# Designing a minibinder for a Bacillus competence protein

The target is a competence protein from Bacillus, or possibly one domain of it.

Target sequence: MLVNAKEAVLEELFDQYIDQLHMSCTCSRCREDVLALALNAVKPQYVTDQSKLAYIKAELVDKQKNTSMLVTLAEAARKVNENPLCASNRRGRE

Starting binder sequence: SRAVRRRLLRLARRAARAARRGDERAARRYMRRALRILRRNPRESGAMVELLRMIADAFESWEELSEEDRNVARRGIFVLIELLQ

Predicted structure:
Amino acid sequence: MLVNAKEAVLEELFDQYIDQLHMSCTCSRCREDVLALALNAVKPQYVTDQSKLAYIKAELVDKQKNTSMLVTLAEAARKVNENPLCASNRRGRE
Amino acid sequence: SRAVRRRLLRLARRAARAARRGDERAARRYMRRALRILRRNPRESGAMVELLRMIADAFESWEELSEEDRNVARRGIFVLIELLQ
């Protein structure tokens, strides 16, 4: 298999902190928009081996390495909060 | 609590100004003070607390950080300010 190890880590971190990021909308589109922005802002880490994926996820739980991902995720959430693109929040909802 | 958040916000803004002018010693002192306030208020929790702790730790080990990691800490102060507002 070919996977980006950062994807699973960012999803888990986002799920852990989503209620504290003050998002105005947490629909599936807004959550995907946040993850897309965050994933595009970090260096990807592709692996083809399931044992390497587990090792990398354990390594990224280190709080010092998590700082970069938490900062990136919060910045992405802020951008989505300022300009949500989901149907219920797009331009006609005020 | 609102009083605690206002004190942390004031310190975070001072740290941001210090970091912008390259004064990492001042930024470290402001973040140390913010961390002491957090430790005296253990009911505070969540993303703001974790981020403040991580930023303070970055300034304690500043000389060991790559420039990339230093930039993450600088960006982290702005995120912290937004969470505190």

All structures and binding changes described here are computational predictions, not laboratory observations.

## The binder's third and fourth helices

Problem: What does Met54→Ser do in binder helix 3?

Solution: The mutant is a better predicted binder and becomes the template, the design on which further mutations are made. Methionine rests against the target's Lys63 and Thr67. Serine gives up Lys63 but stays against Thr67 and hydrogen-bonds to it, which suggests that a small hydroxyl suits this polar spot.

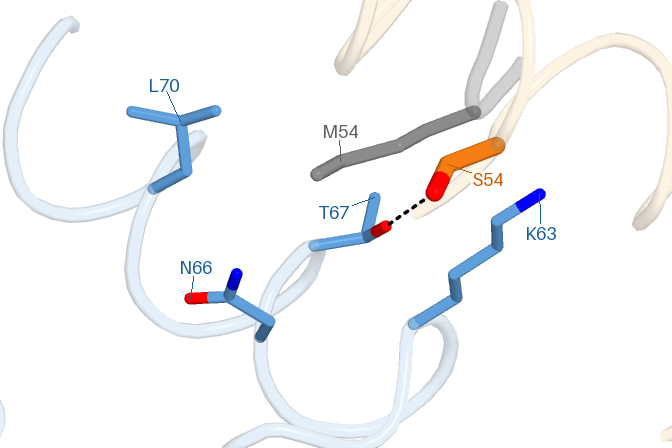
Met54→Ser, with the old side chain in gray, the new one in orange, and target residues Lys63, Asn66, Thr67 and Leu70 in blue. Only one of the repeated predictions is pictured each time, with dashes for its possible hydrogen bonds; a bond that most other predictions lack is treated as absent in the text.

Problem: How does Arg75→His fare in binder helix 4?

Solution: The modelled interaction gets much weaker, so arginine stays. It lies against the target's Val71 and Glu75 and forms a salt bridge with the latter, whereas the mutant cannot be placed reliably. Histidine, shorter and mostly uncharged, probably cannot maintain that bridge.

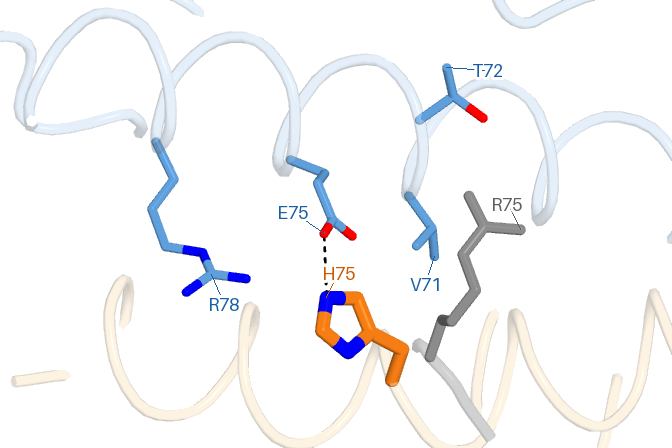
Arg75→His beside target residues Val71, Thr72, Glu75 and Arg78.

Problem: What follows from Ala47→Leu in binder helix 3?

Solution: This mutation is expected to help greatly, and it joins the template. Alanine touches the target's Tyr17 and makes a backbone hydrogen bond to Gln20. Leucine keeps both and adds side-chain contact with Gln20, Leu21 and Leu70, apparently filling a largely hydrophobic patch that alanine leaves open. Binder Arg75 also gains a hydrogen bond to target Thr72.

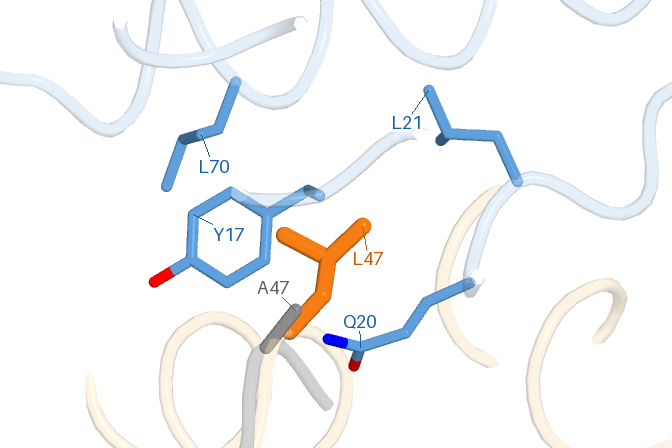
Ala47→Leu with target residues Tyr17, Gln20, Leu21 and Leu70.

Problem: One turn along the same helix, what does Leu51→His do?

Solution: By the model, the mutant is far less likely to bind, and leucine is retained. Leucine only grazes the target's Leu70 and Val71, yet with histidine no dependable binding arrangement emerges. A polar ring may be poorly tolerated beside these hydrophobic residues.

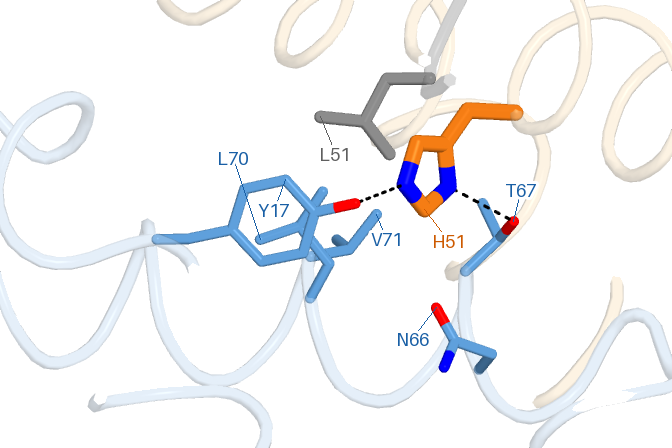
Leu51→His near target residues Tyr17, Thr67, Leu70 and Val71.

## The loop before helix 3 and the face of helix 4

Problem: What is the effect of Glu44→Asp in the binder's loop?

Solution: Predicted binding is about the same, and the template stands. Neither acidic side chain holds a lasting contact with the target, so shortening it has little to disturb.

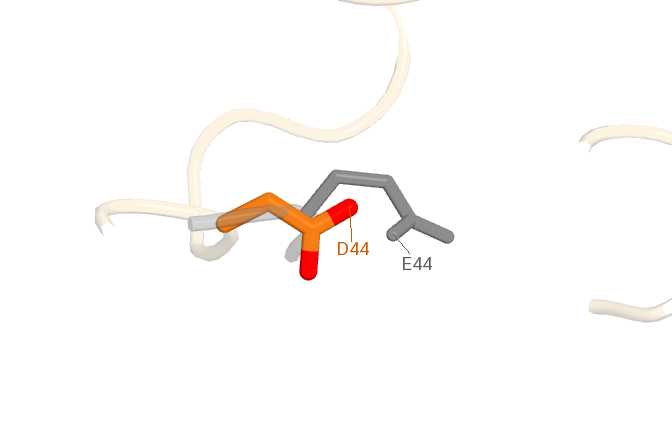
Glu44→Asp, with no target residue close enough to draw.

Problem: How does the binder respond to Val79→Tyr in helix 4?

Solution: It becomes a much poorer predicted binder, so valine remains. Both residues sit against the target's Ala74, but contacts shift elsewhere. Binder Leu47 loses target Leu70, binder Arg75 moves from target Val71 toward Glu75, and binder Ser54 trades its hydrogen bond to target Thr67 for a backbone one. Although binder Phe78 gains contact with target Arg78, the large ring seems to unsettle the wider fit.

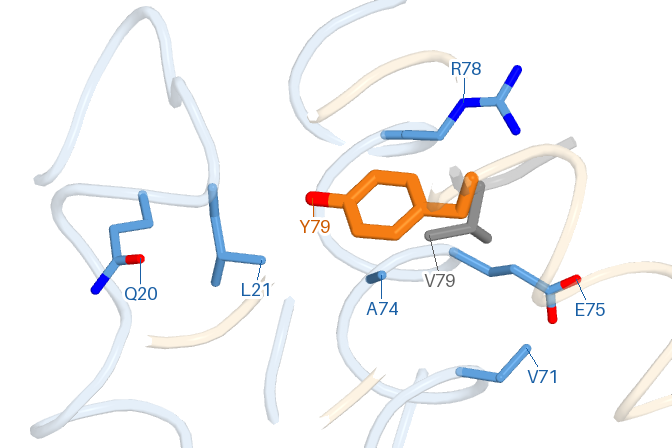
Val79→Tyr among target residues Leu21, Val71, Ala74, Glu75 and Arg78.

Problem: What about Val72→Tyr, earlier in binder helix 4?

Solution: The modelled interaction gets stronger, and Tyr72 enters the template. Valine contacts the target's Thr67 and Ser68, while tyrosine contacts Ser68 and Val71. Binder Ser54 also gains a hydrogen bond to the backbone of target Thr67. Together with the ring's cover of hydrophobic Val71, this may outweigh the losses: binder Leu47 leaves target Leu70, and binder Arg75 loses target Val71 and its hydrogen bond to target Thr72.

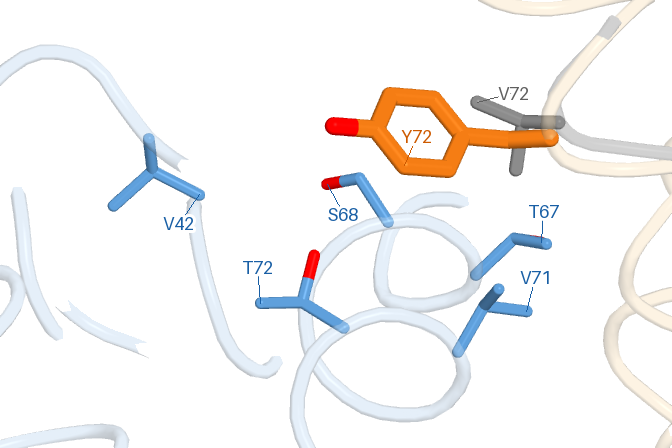
Val72→Tyr with target residues Val42, Thr67, Ser68, Val71 and Thr72.

Problem: What happens with Gly76→Met in binder helix 4?

Solution: The mutation is expected to hurt badly and is dropped. Glycine just brushes the target's Val71, and the mutant has no trustworthy position on the target. The helices may approach too closely here to admit a long side chain.

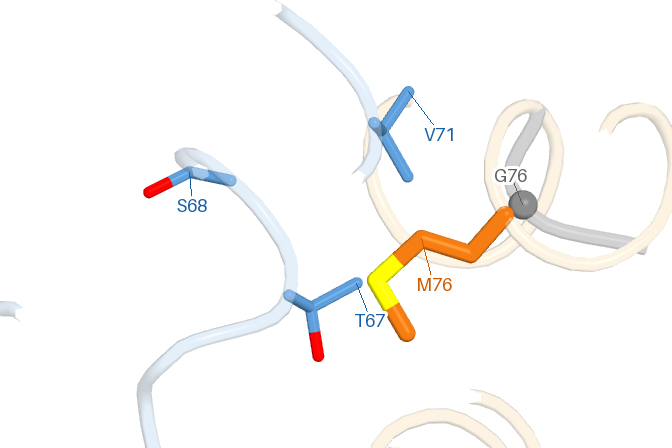
Gly76→Met overlaid on the template's pose, with target residues Thr67, Ser68 and Val71.

Problem: Back in the binder's loop, what does Glu44→Tyr do?

Solution: The modelled interaction hardly changes, and glutamate stays. Neither residue engages the target consistently, so the charge at this position appears to matter little.

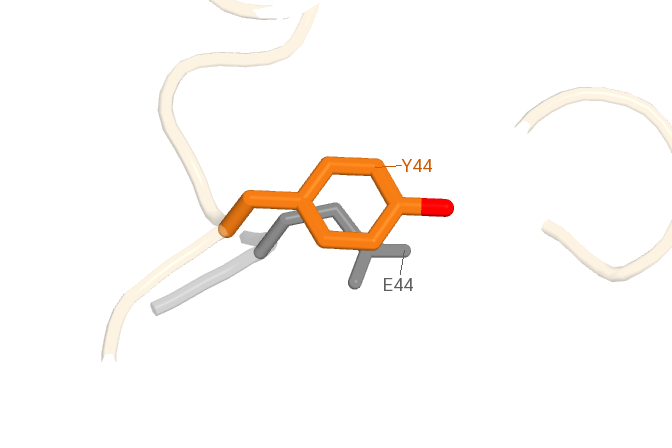
Glu44→Tyr, with no target residue within drawing distance.

Problem: How does Ala73→Ser fare in binder helix 4?

Solution: It is expected neither to help nor to hurt, and is not adopted. Both residues only skim the target's Thr67, and the added hydroxyl finds no hydrogen bond to the target.

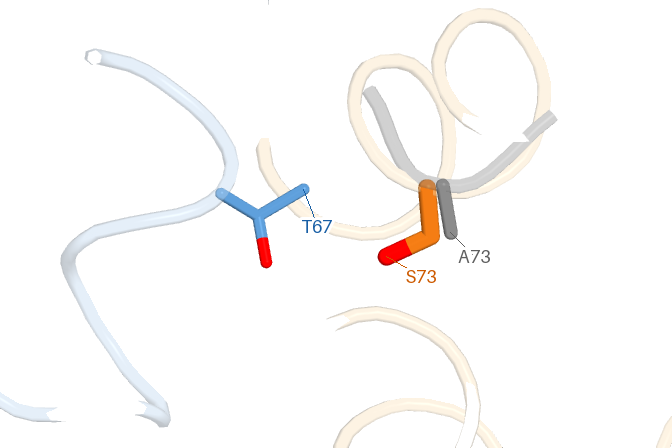
Ala73→Ser beside target residue Thr67.

## Around the start of helix 3

Problem: What comes of Met48→Arg in binder helix 3?

Solution: By the model, the mutant is about as likely to bind, so methionine remains. Despite being next to binder Leu47, neither residue makes a stable target contact, which probably explains why the added charge has so little effect.

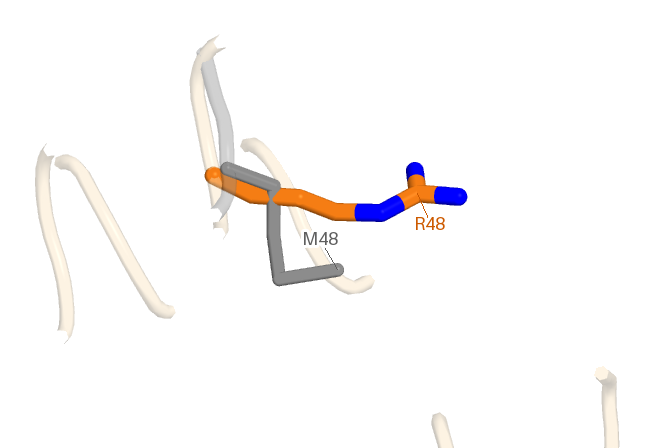
Met48→Arg, with no target residue near enough to show.

Problem: What does Gly46→Ser do in the adjoining binder loop?

Solution: Predicted binding stays roughly level, and the template keeps glycine. Glycine lightly touches the target's Tyr17 and Gln20, while serine hydrogen-bonds to Gln20 through both backbone and side chain. Binder Ser45 bonds to Gln20 too, but binder Leu51 loses target Leu70. That loss, or the cost of taking polar groups out of water, may cancel the gains.

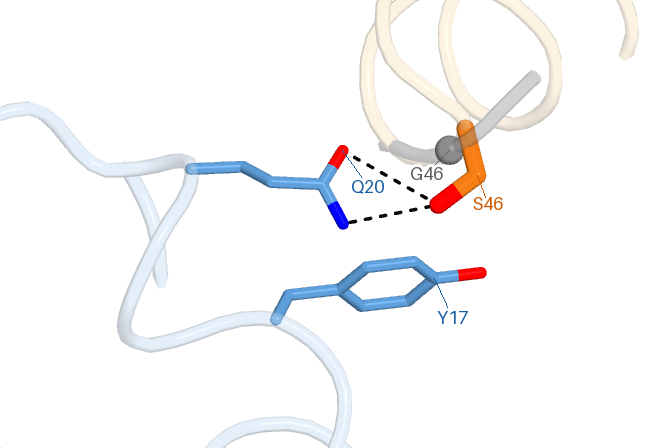
Gly46→Ser with target residues Tyr17 and Gln20.

## The C-terminal part of helix 4

Problem: What is the effect of Glu82→Tyr in binder helix 4?

Solution: The mutant is a comparable predicted binder and is not carried forward. Glutamate scarcely reaches the target's His22 and Arg78. Tyrosine rests on both, hydrogen-bonds to the backbone of target Leu21 and makes a backbone hydrogen bond to His22, while binder Val79 gains target Glu75. These contacts do not explain the flat result.

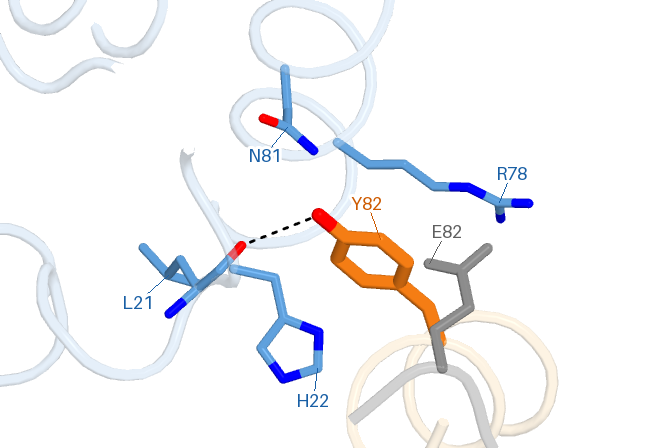
Glu82→Tyr near target residues Leu21, His22, Arg78 and Asn81.

Problem: What does the neighboring binder mutation Leu83→Gly do?

Solution: The modelled interaction gets weaker, so leucine is kept. Leucine makes faint contact with the target's Gln20 and His22, and glycine with His22 alone. So little contact is lost that glycine's tendency to loosen helices may also contribute.

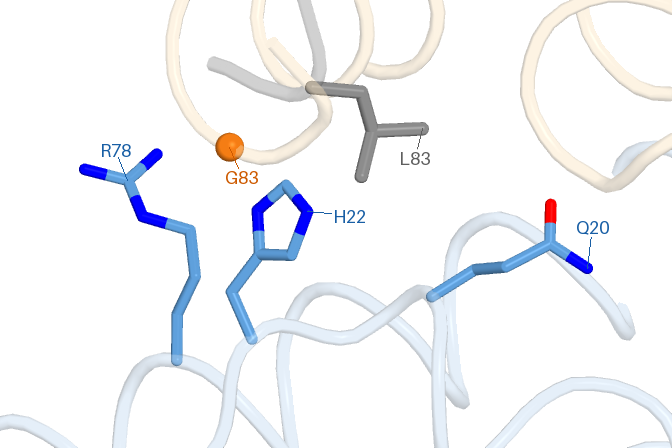
Leu83→Gly with target residues Gln20, His22 and Arg78.

Problem: How does Val79→Phe fare in binder helix 4?

Solution: Binding becomes far less likely, by the model, and valine stays. Phenylalanine keeps valine's contact with target Ala74 and extends to the target's Glu75 and Arg78, while binder Glu50 gains target Tyr17. Since tyrosine does similarly badly, the likely trouble is the bulk of the ring, with or without a hydroxyl.

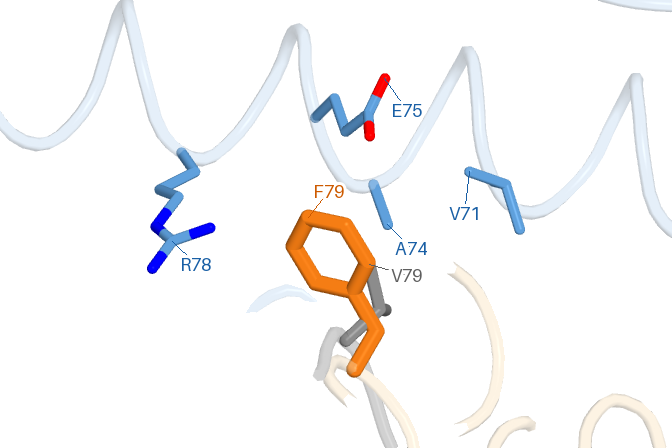
Val79→Phe beside target residues Val71, Ala74, Glu75 and Arg78.

## The middle of helix 3

Problem: What does Ser54→Met do in helix 3 of the current template?

Solution: It gives a poorer predicted binder, and serine is retained. Serine now hydrogen-bonds to the target's Asn66 and to both the side chain and backbone of Thr67. Methionine lies against Thr67 and Leu70 without those bonds, and binder Leu51 loses target Leu70. This supports the idea that position 54 contributes through polar contacts.

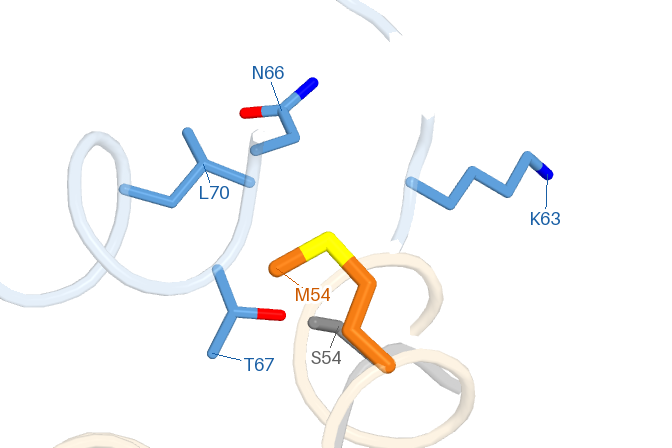
Ser54→Met with target residues Lys63, Asn66, Thr67 and Leu70.

Problem: What follows from Glu50→Trp in binder helix 3?

Solution: The mutation is expected to hurt, and the template is unchanged. Glutamate lies along the target's Leu70, whereas tryptophan settles against Tyr17 instead, and binder Arg75 regains target Val71. The bulky ring may fit less well than the flexible glutamate, though the contacts leave the cause uncertain.

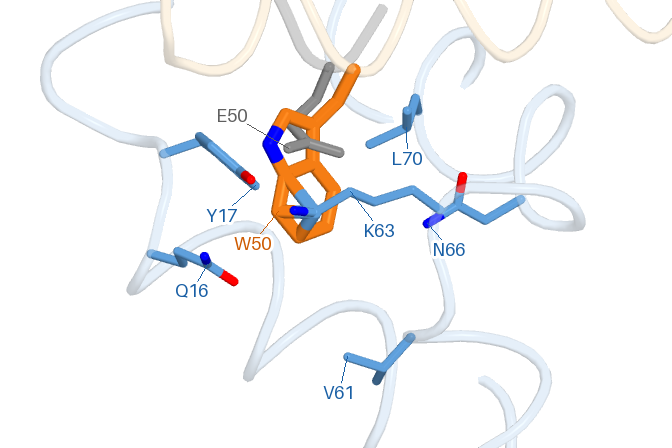
Glu50→Trp among target residues Gln16, Tyr17, Lys63, Asn66 and Leu70.

## The interface as a whole

The best design carries Met54→Ser, Ala47→Leu and Val72→Tyr. It is a far better predicted binder than the starting design, and its interface is modelled with confidence.

Final binder sequence: SRAVRRRLLRLARRAARAARRGDERAARRYMRRALRILRRNPRESGLMVELLRSIADAFESWEELSEEDRNYARRGIFVLIELLQ

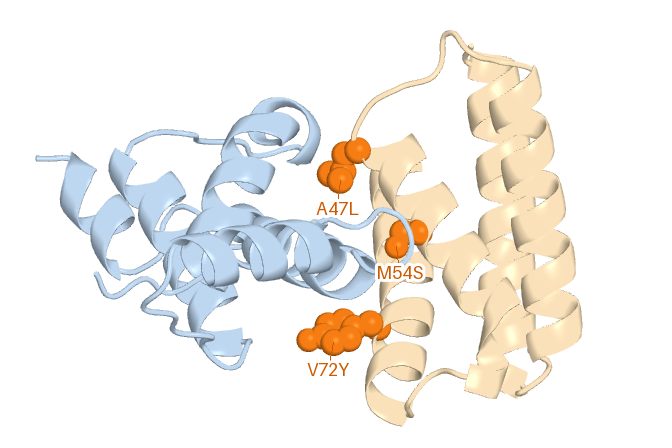
The final complex, with the target in pale blue, the binder in pale orange, and side chains that differ from the start as orange spheres.

On binder helix 3, the predictions favor a hydrophobic leucine at 47 against the target's Tyr17, Gln20 and Leu21, and a small hydrogen-bonding serine at 54 for the target's Asn66 and Thr67. Between them, binder Glu50 and Leu51 cover target Leu70. On helix 4, they favor an aromatic tyrosine at 72 over the target's Ser68 and Val71, a long, positive arginine at 75 paired with target Glu75, and a compact valine at 79 against target Ala74.

The predictions argue against histidine at binder positions 51 and 75, methionine at 76 and aromatic rings at 79, and less strongly against tryptophan at 50, methionine at 54 and glycine at 83. The mutations tried at 44, 46, 48, 73 and 82 make little modelled difference, even where they add contacts. What the model favors is a side chain whose size and polarity match the patch of target it faces.